# A nanobody against a RelE/ParE family toxin

How does a binder cover exposed hydrophobic side chains when charged ones lie all around them? Burying a leucine is usually favorable, but burying the glutamate next door costs energy unless a polar partner replaces its water. This problem arises on our target, a type II toxin-antitoxin RelE/ParE family toxin from the DPANN group.

Target sequence: MSYQLKWSNLALESLEKLPFEIAERILKKLDQVKENPKHFIEGLVGLDFKKVRVGDYRVLVDLLENEKIIAIRDLGHRKNIYKKYKTD

Starting nanobody: QVQLQESGGGLVQPGGSLRLSCIASGRTFIIFAMGWFRQVPGKERTFVSGIGWRSGRTYYVNSVKGRFTISRDRAKNTVYLQMNSLKPEDTAVYYCAARLLDSSGWYWGQGTQVTVSS

Structure prediction before any mutation:
Amino acid sequence: MSYQLKWSNLALESLEKLPFEIAERILKKLDQVKENPKHFIEGLVGLDFKKVRVGDYRVLVDLLENEKIIAIRDLGHRKNIYKKYKTD
Amino acid sequence: QVQLQESGGGLVQPGGSLRLSCIASGRTFIIFAMGWFRQVPGKERTFVSGIGWRSGRTYYVNSVKGRFTISRDRAKNTVYLQMNSLKPEDTAVYYCAARLLDSSGWYWGQGTQVTVSS
Repeated sequence: MSYQLKWSNLALESLEKLPFEIAERILKKLDQVKENPKHFIEGLVGLDFKKVRVGDYRVLVDLLENEKIIAIRDLGHRKNIYKKYKTD
Repeated sequence: QVQLQESGGGLVQPGGSLRLSCIASGRTFIIFAMGWFRQVPGKERTFVSGIGWRSGRTYYVNSVKGRFTISRDRAKNTVYLQMNSLKPEDTAVYYCAARLLDSSGWYWGQGTQVTVSS
């Protein structure tokens, strides 16, 4: 049974800012992730959420295994996305 | 599943105008973007115009800028293409396209013929 995606408002806004080609690649990747989430979803050191890699972009997610939900928190270029989540 | 239903094509003289409409319907879906592509027989389908569904940002191929205007009505799940100052080279089958957040590709309408001829 595949997982369902739930998008935060922040993640939707981030996706809308990307060029269509990049947004399309992210969406295609997420379709694969829905079918096999543990294969693609990676942990993050020092953070309680996880990531999916899509080229130079990162999709930040929570994996809710009981609900079969992948909650998409945010996304962005690997150089920038983690700046929001630094504790300093 | 989503279905796209186009309307508004037809025969028009050079310099004339047409307004295309496309309604998205079906089971629960969330639209990321909608747009228009066109195809001349024997050639690939090419991009004409697109609109981001939440943002309303518009994009046009250079050959139609200033003549075509894309818009949307989110409440009706409808995208429009106002085509002004039409030229014979705009003759094509025009396809509505939608990109959903919960799918891996574009959904396509059946196409509507636009013919610009004397």

Numbering runs sequentially along each chain, not by an antibody scheme. All structures and binding changes here are computed, not measured.

The target's site is mostly helical. It presents L12, L15, F20, A23 and L27, with W7 on a strand, among acidic E13, E16, E24 and D31 and basic K28 and K34. Each step mutates the incumbent, the best nanobody so far, and is judged against it.

## CDR3 and the nonpolar patch

Step 1 combines R99K, L101V and D102Y in CDR3. R99 forms a salt bridge with target E24 and rests against L27, L101 lies against target W7 and L12, and D102 grazes target K34. Checked in silico, the trio looks like a downgrade. No reliable pose emerges, so the loss cannot be traced to any one mutation.

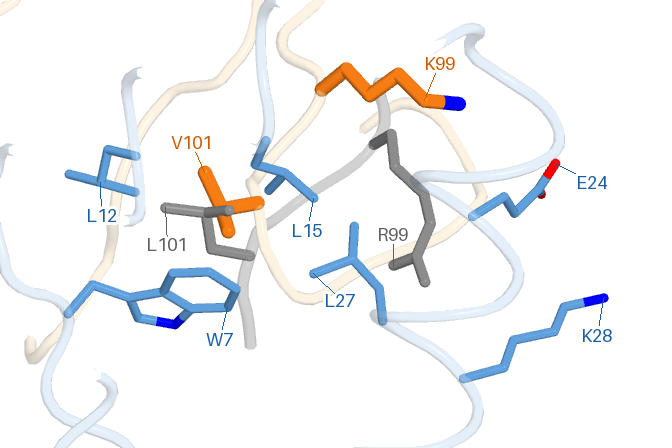
L101V and R99K near target W7, L12, E24 and L27, with old side chains gray, new ones orange and target residues blue. Dashes in these pictures mark polar contacts in a single prediction; the text goes by what most predictions agree on, which may be fewer bonds.

Step 2 makes R99W alone, replacing the arginine that meets target E24 and L27. The variant is predicted to bind less strongly. Its placement is again uncertain; perhaps the rigid indole is too bulky here.

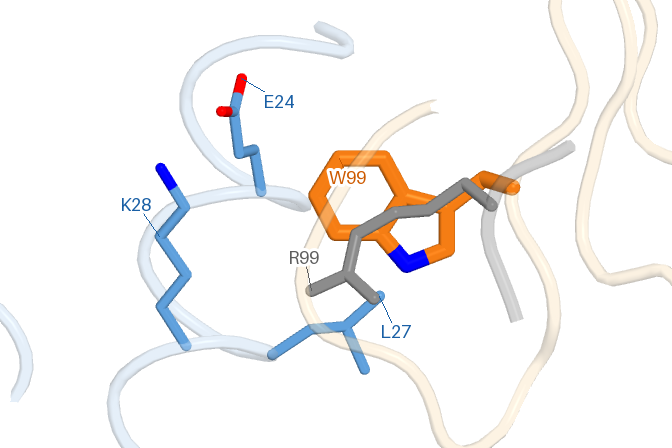
R99W with target E24, L27 and K28.

Step 3 pairs L101I, at the contact with target W7 and L12, with W106Y, where the tryptophan only brushes target E24. The predicted grip is looser than before. Without a trustworthy pose, the cause stays open.

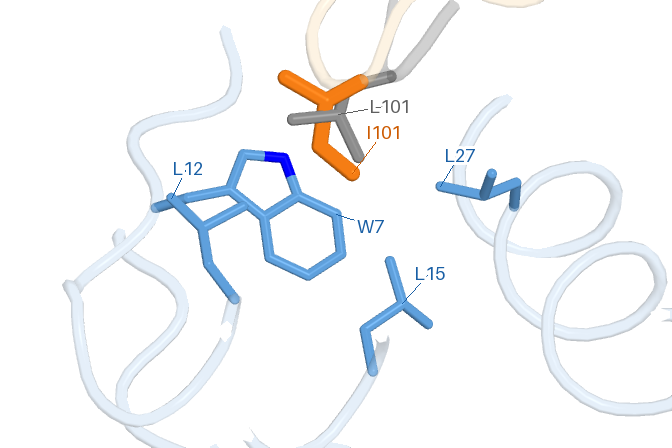
L101I with target W7, L12, L15 and L27.

Step 4 tries R99L, giving up the salt bridge to target E24 beside L27. The mutation is predicted to strengthen binding and enters the incumbent. L99 lies against both residues, and binder S104 gains a hydrogen bond to target D31. A compact nonpolar side chain seems to suit this spot better than long, charged arginine or bulky tryptophan.

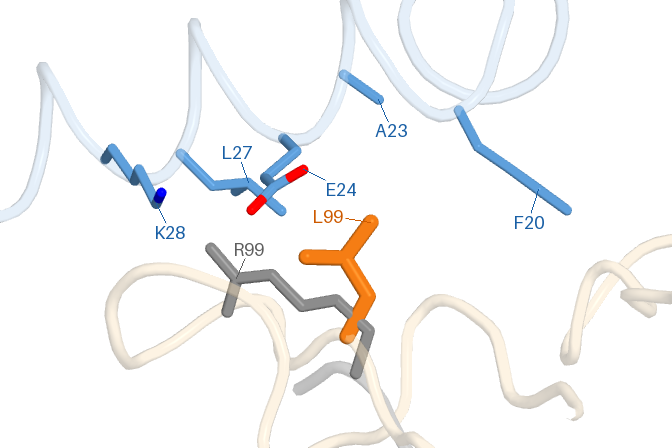
R99L with target F20, E24 and L27.

Step 5 isolates L101I, again facing target W7 and L12. The computed result is a downgrade. Isoleucine touches the same partners, but binder S104 loses its bond to target D31. Branching nearer the backbone may shift the loop, so these isomers need not be interchangeable.

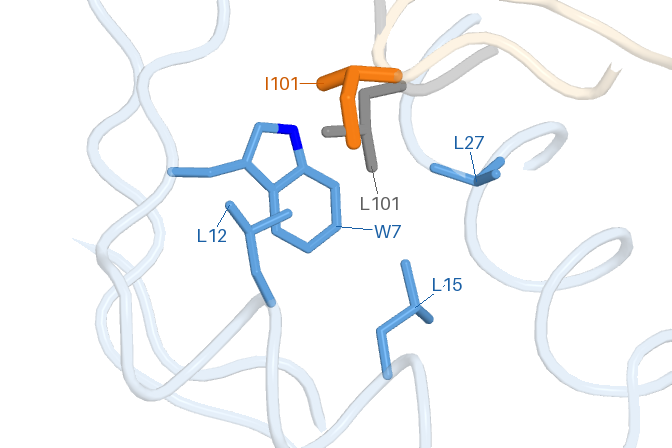
L101I beside target W7 and L12.

## CDR1, CDR2 and the CDR3 flank

Step 6 makes F32Y in CDR1, where phenylalanine currently contacts target L15, E16 and A23. The variant is expected to bind less strongly. Tyrosine hydrogen-bonds to the backbone of target L15 and contacts L15, A23 and L27, though no longer E16. These contacts do not explain the loss.

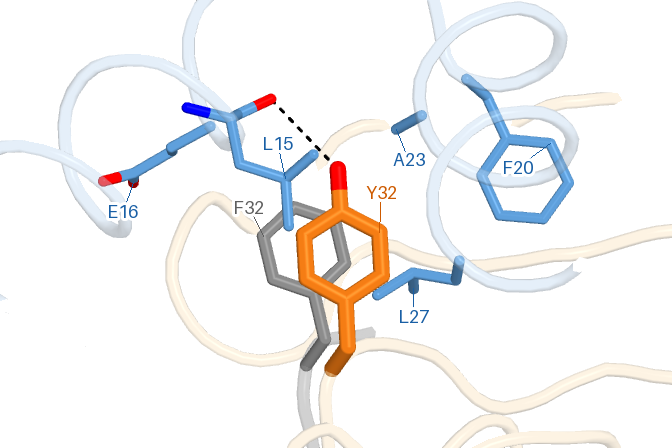
F32Y with target L15, E16, A23 and L27.

Step 7 combines S104G and W106Y. S104 sits against target K28 and D31, hydrogen-bonding to the latter; W106 now lies against target F20 and E24, hydrogen-bonding to E24. The modelled grip is far tighter than before, and both mutations carry forward. Yet G104 only skims the target, Y106 keeps contact with E24 without the bond, and binder L99 leaves target L27. Smaller residues may let CDR3 settle more comfortably, but the contacts do not show this, and neither mutation can claim the gain alone.

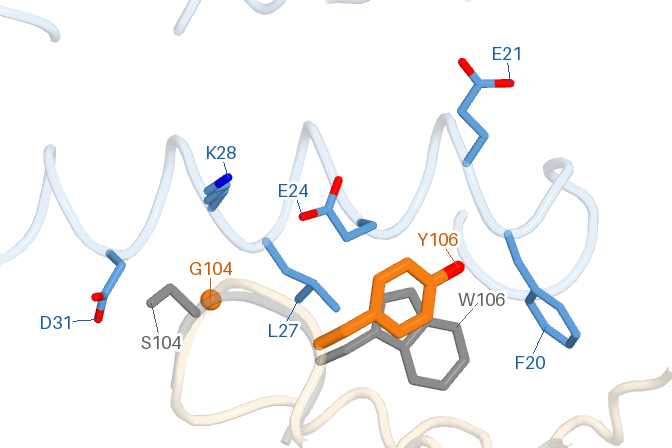
S104G and W106Y with target F20, E24, K28 and D31.

Step 8 brings together F32Y, L101I and G105K. F32 touches target L15, E16 and A23, L101 touches W7 and L12, and G105 grazes E24 and K28. The set is predicted to weaken binding greatly. K105 forms a salt bridge with target D31, Y32 reaches F20 and L27, and I101 keeps its partners, but binder F47 and R54 lose contact with target F20 and L12, respectively. Both F32Y and L101I fare poorly alone, and a new salt bridge evidently does not rescue the combination.

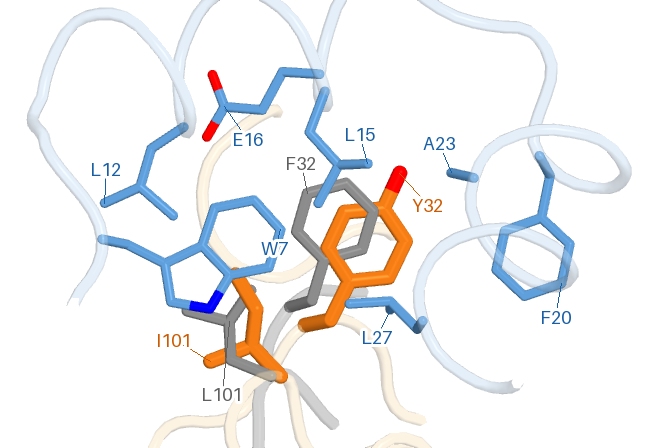
F32Y and L101I with target W7, L12, L15, F20 and L27.

Step 9 combines F32Y and G105K, from the same starting contacts, with G52L in CDR2, where glycine scarcely reaches target F20. Checked in silico, this looks like an upgrade, and all three join the incumbent. L52 covers target E16 and F20. Y32 bonds to the L15 backbone and lies against L15, F20, A23 and L27, while K105 merely brushes D31. Binder R54 gains a salt bridge to target E13, and Y106 a hydrogen bond to E24. Leucine plausibly fills a gap beside F20, though G52L is not tested alone.

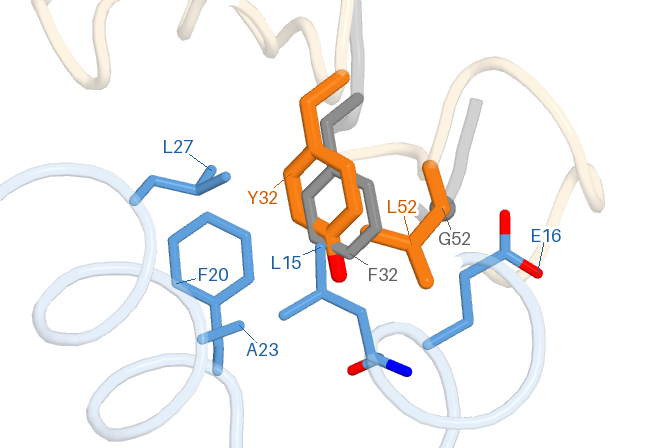
F32Y and G52L with target L15, E16, F20 and L27.

## The charged rim

Step 10 introduces S55R, L99D and G104N. S55 grazes target E16, L99 now rests against F20 and L27, and G104 skims L27 and K28. The variant is predicted to bind much less strongly, and it finds no dependable pose. Aspartate at 99 is a natural suspect, since it would put a negative charge against nonpolar side chains near target E24.

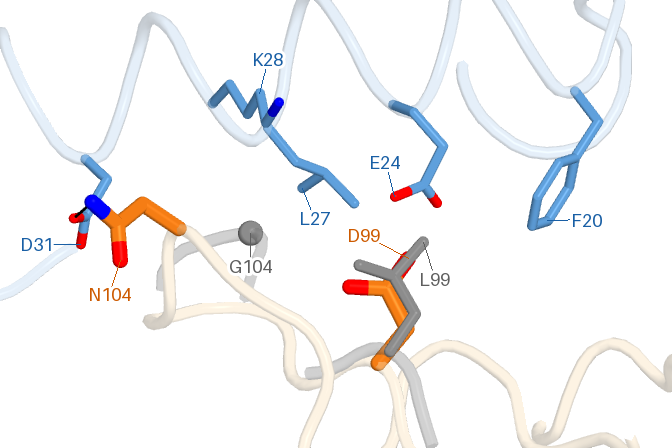
L99D and G104N with target F20, E24, L27 and K28.

Step 11 pairs S55E and L100F, at positions that lightly touch target E16 and L27, respectively. The expected grip is looser than before. F100 stays peripheral, E55 presses against target E16, and binder R54 loses its salt bridge to E13. An added acid may disturb this already acidic edge.

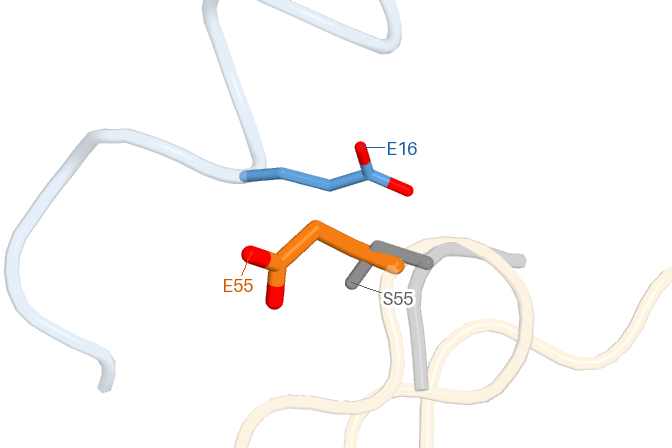
S55E with target E16.

Step 12 makes L100M and Y106L. L100 grazes target L27, while Y106 contacts and hydrogen-bonds to E24. The pair leaves predicted binding about unchanged, so the incumbent stays. M100 and L106 make only glancing contact. Binder residues 32, 33 and 52 lose target F20, while L99 gains E24 and L101 gains L27. The bond from Y106 appears dispensable, perhaps because this repacking compensates.

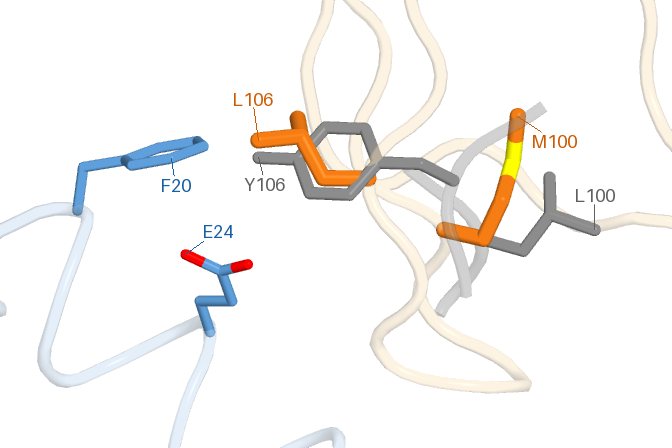
Y106L and L100M with target F20 and E24.

Step 13 combines R54A, S103D and Y106K. R54 lies against target L12 and E16 and forms salt bridges with E13 and E16; S103 brushes L27 and D31; Y106 bonds to E24. In silico, this looks like a large downgrade. K106 makes a salt bridge with target E24 and D103 skims D31 and K34, but A54 hardly reaches E16. Losing arginine's charge and reach is a likely contributor.

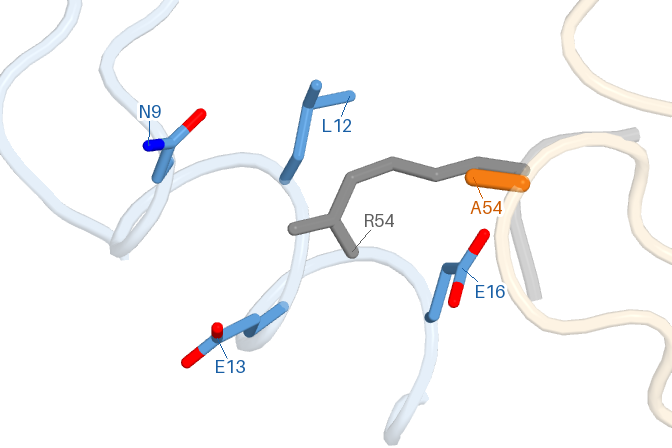
R54A with target L12, E13 and E16.

## Around target L15 and E16

Step 14 pairs Y32F with S103K. Y32 bonds to the backbone of target L15 amid the nonpolar patch, and S103 brushes L27 and D31. The variant is expected to bind less strongly. F32 keeps the nonpolar contacts but lacks the hydroxyl, and K103 approaches the like charge of target K34. Either could outweigh a new backbone hydrogen bond between binder L101 and target W7.

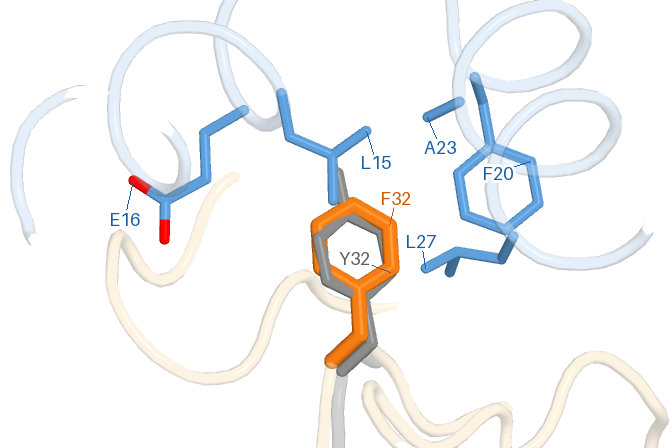
Y32F with target L15, F20, A23 and L27.

Step 15 tries Y32H and D102N. Y32 spans target L15, F20, A23 and L27, and D102 makes a backbone hydrogen bond with K34. The predicted grip is much looser than before. N102 keeps that bond, but H32 retains only L15 and L27, and binder R54 loses its bridge to target E13. The smaller, more polar ring probably covers the patch poorly, although the lost charge at 102 may also matter.

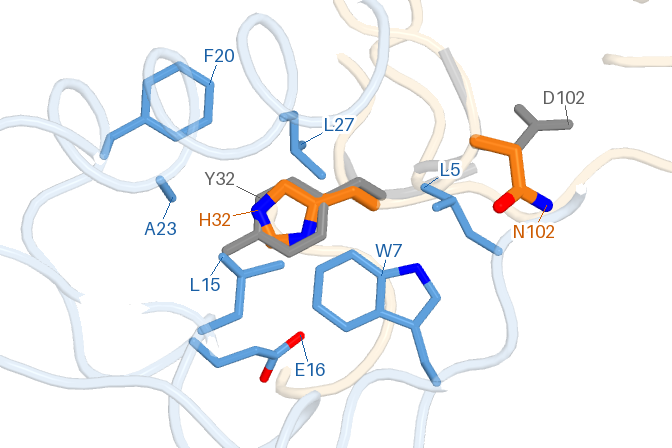
Y32H and D102N with target W7, L15, F20 and L27.

Step 16 makes R54D alone, reversing the charge that pairs with target E13 and E16. The mutation is predicted to weaken binding. D54 sits near the like charge of E16, and binder Y32 loses its bond to the target backbone. Together with step 13, this suggests that the acidic edge favors a long, positive partner.

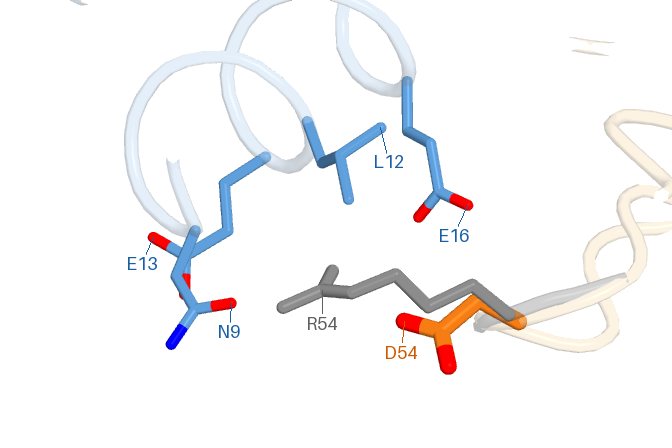
R54D with target L12, E13 and E16.

Step 17 combines Y32L and L99S, replacing residues that both rest against target F20 and L27. The computed outcome is a large downgrade, with no reliable pose. Shrinking both side chains plausibly leaves too little to cover the patch.

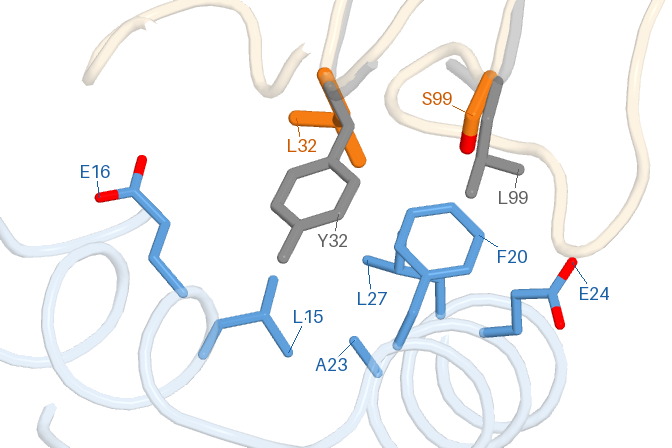
Y32L and L99S laid onto the incumbent's pose, with target L15, F20, E24 and L27.

## What the target wants

The best design is the incumbent from step 9, carrying F32Y, G52L, R99L, S104G, G105K and W106Y. Its modelled interface is confidently placed, and it is predicted to bind far more strongly than the start.

Final nanobody: QVQLQESGGGLVQPGGSLRLSCIASGRTFIIYAMGWFRQVPGKERTFVSGILWRSGRTYYVNSVKGRFTISRDRAKNTVYLQMNSLKPEDTAVYYCAALLLDSGKYYWGQGTQVTVSS

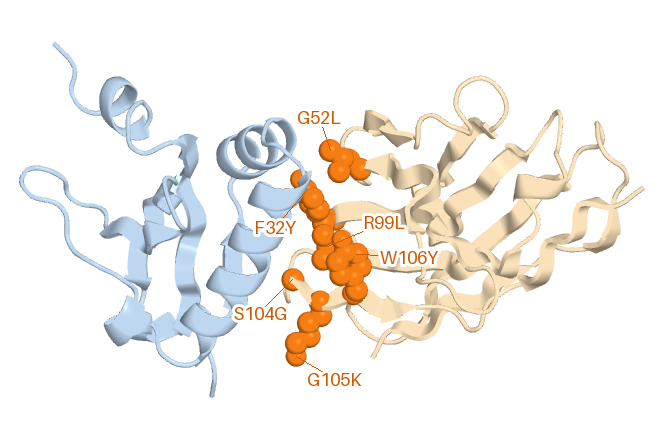
The final complex, with the target pale blue, the binder pale orange and side chains that differ from the start as orange spheres.

The predictions favor a nonpolar center. Binder L99 covers target F20 and L27, L101 meets W7 and L12, and L52 and A33 close around F20. Position 32 appears to need a large aromatic ring; tyrosine loses to phenylalanine in an earlier design but succeeds in the company of L52 and K105.

At the rim, they favor arginine at binder position 54, facing target E13 and E16. Binder R57 and D102 add hydrogen bonds involving backbone, to target E16 and K34. G104 and Y106 help as a pair, though 106 seems to tolerate leucine.

The predictions weigh most clearly against tryptophan at 99, isoleucine at 101 and aspartate at 54. Evidence from combined mutations also cautions against small polar residues at 99, histidine or leucine at 32, an acid at 55 and lysine at 103. Throughout, an added hydrogen bond or salt bridge is no guarantee of better predicted binding.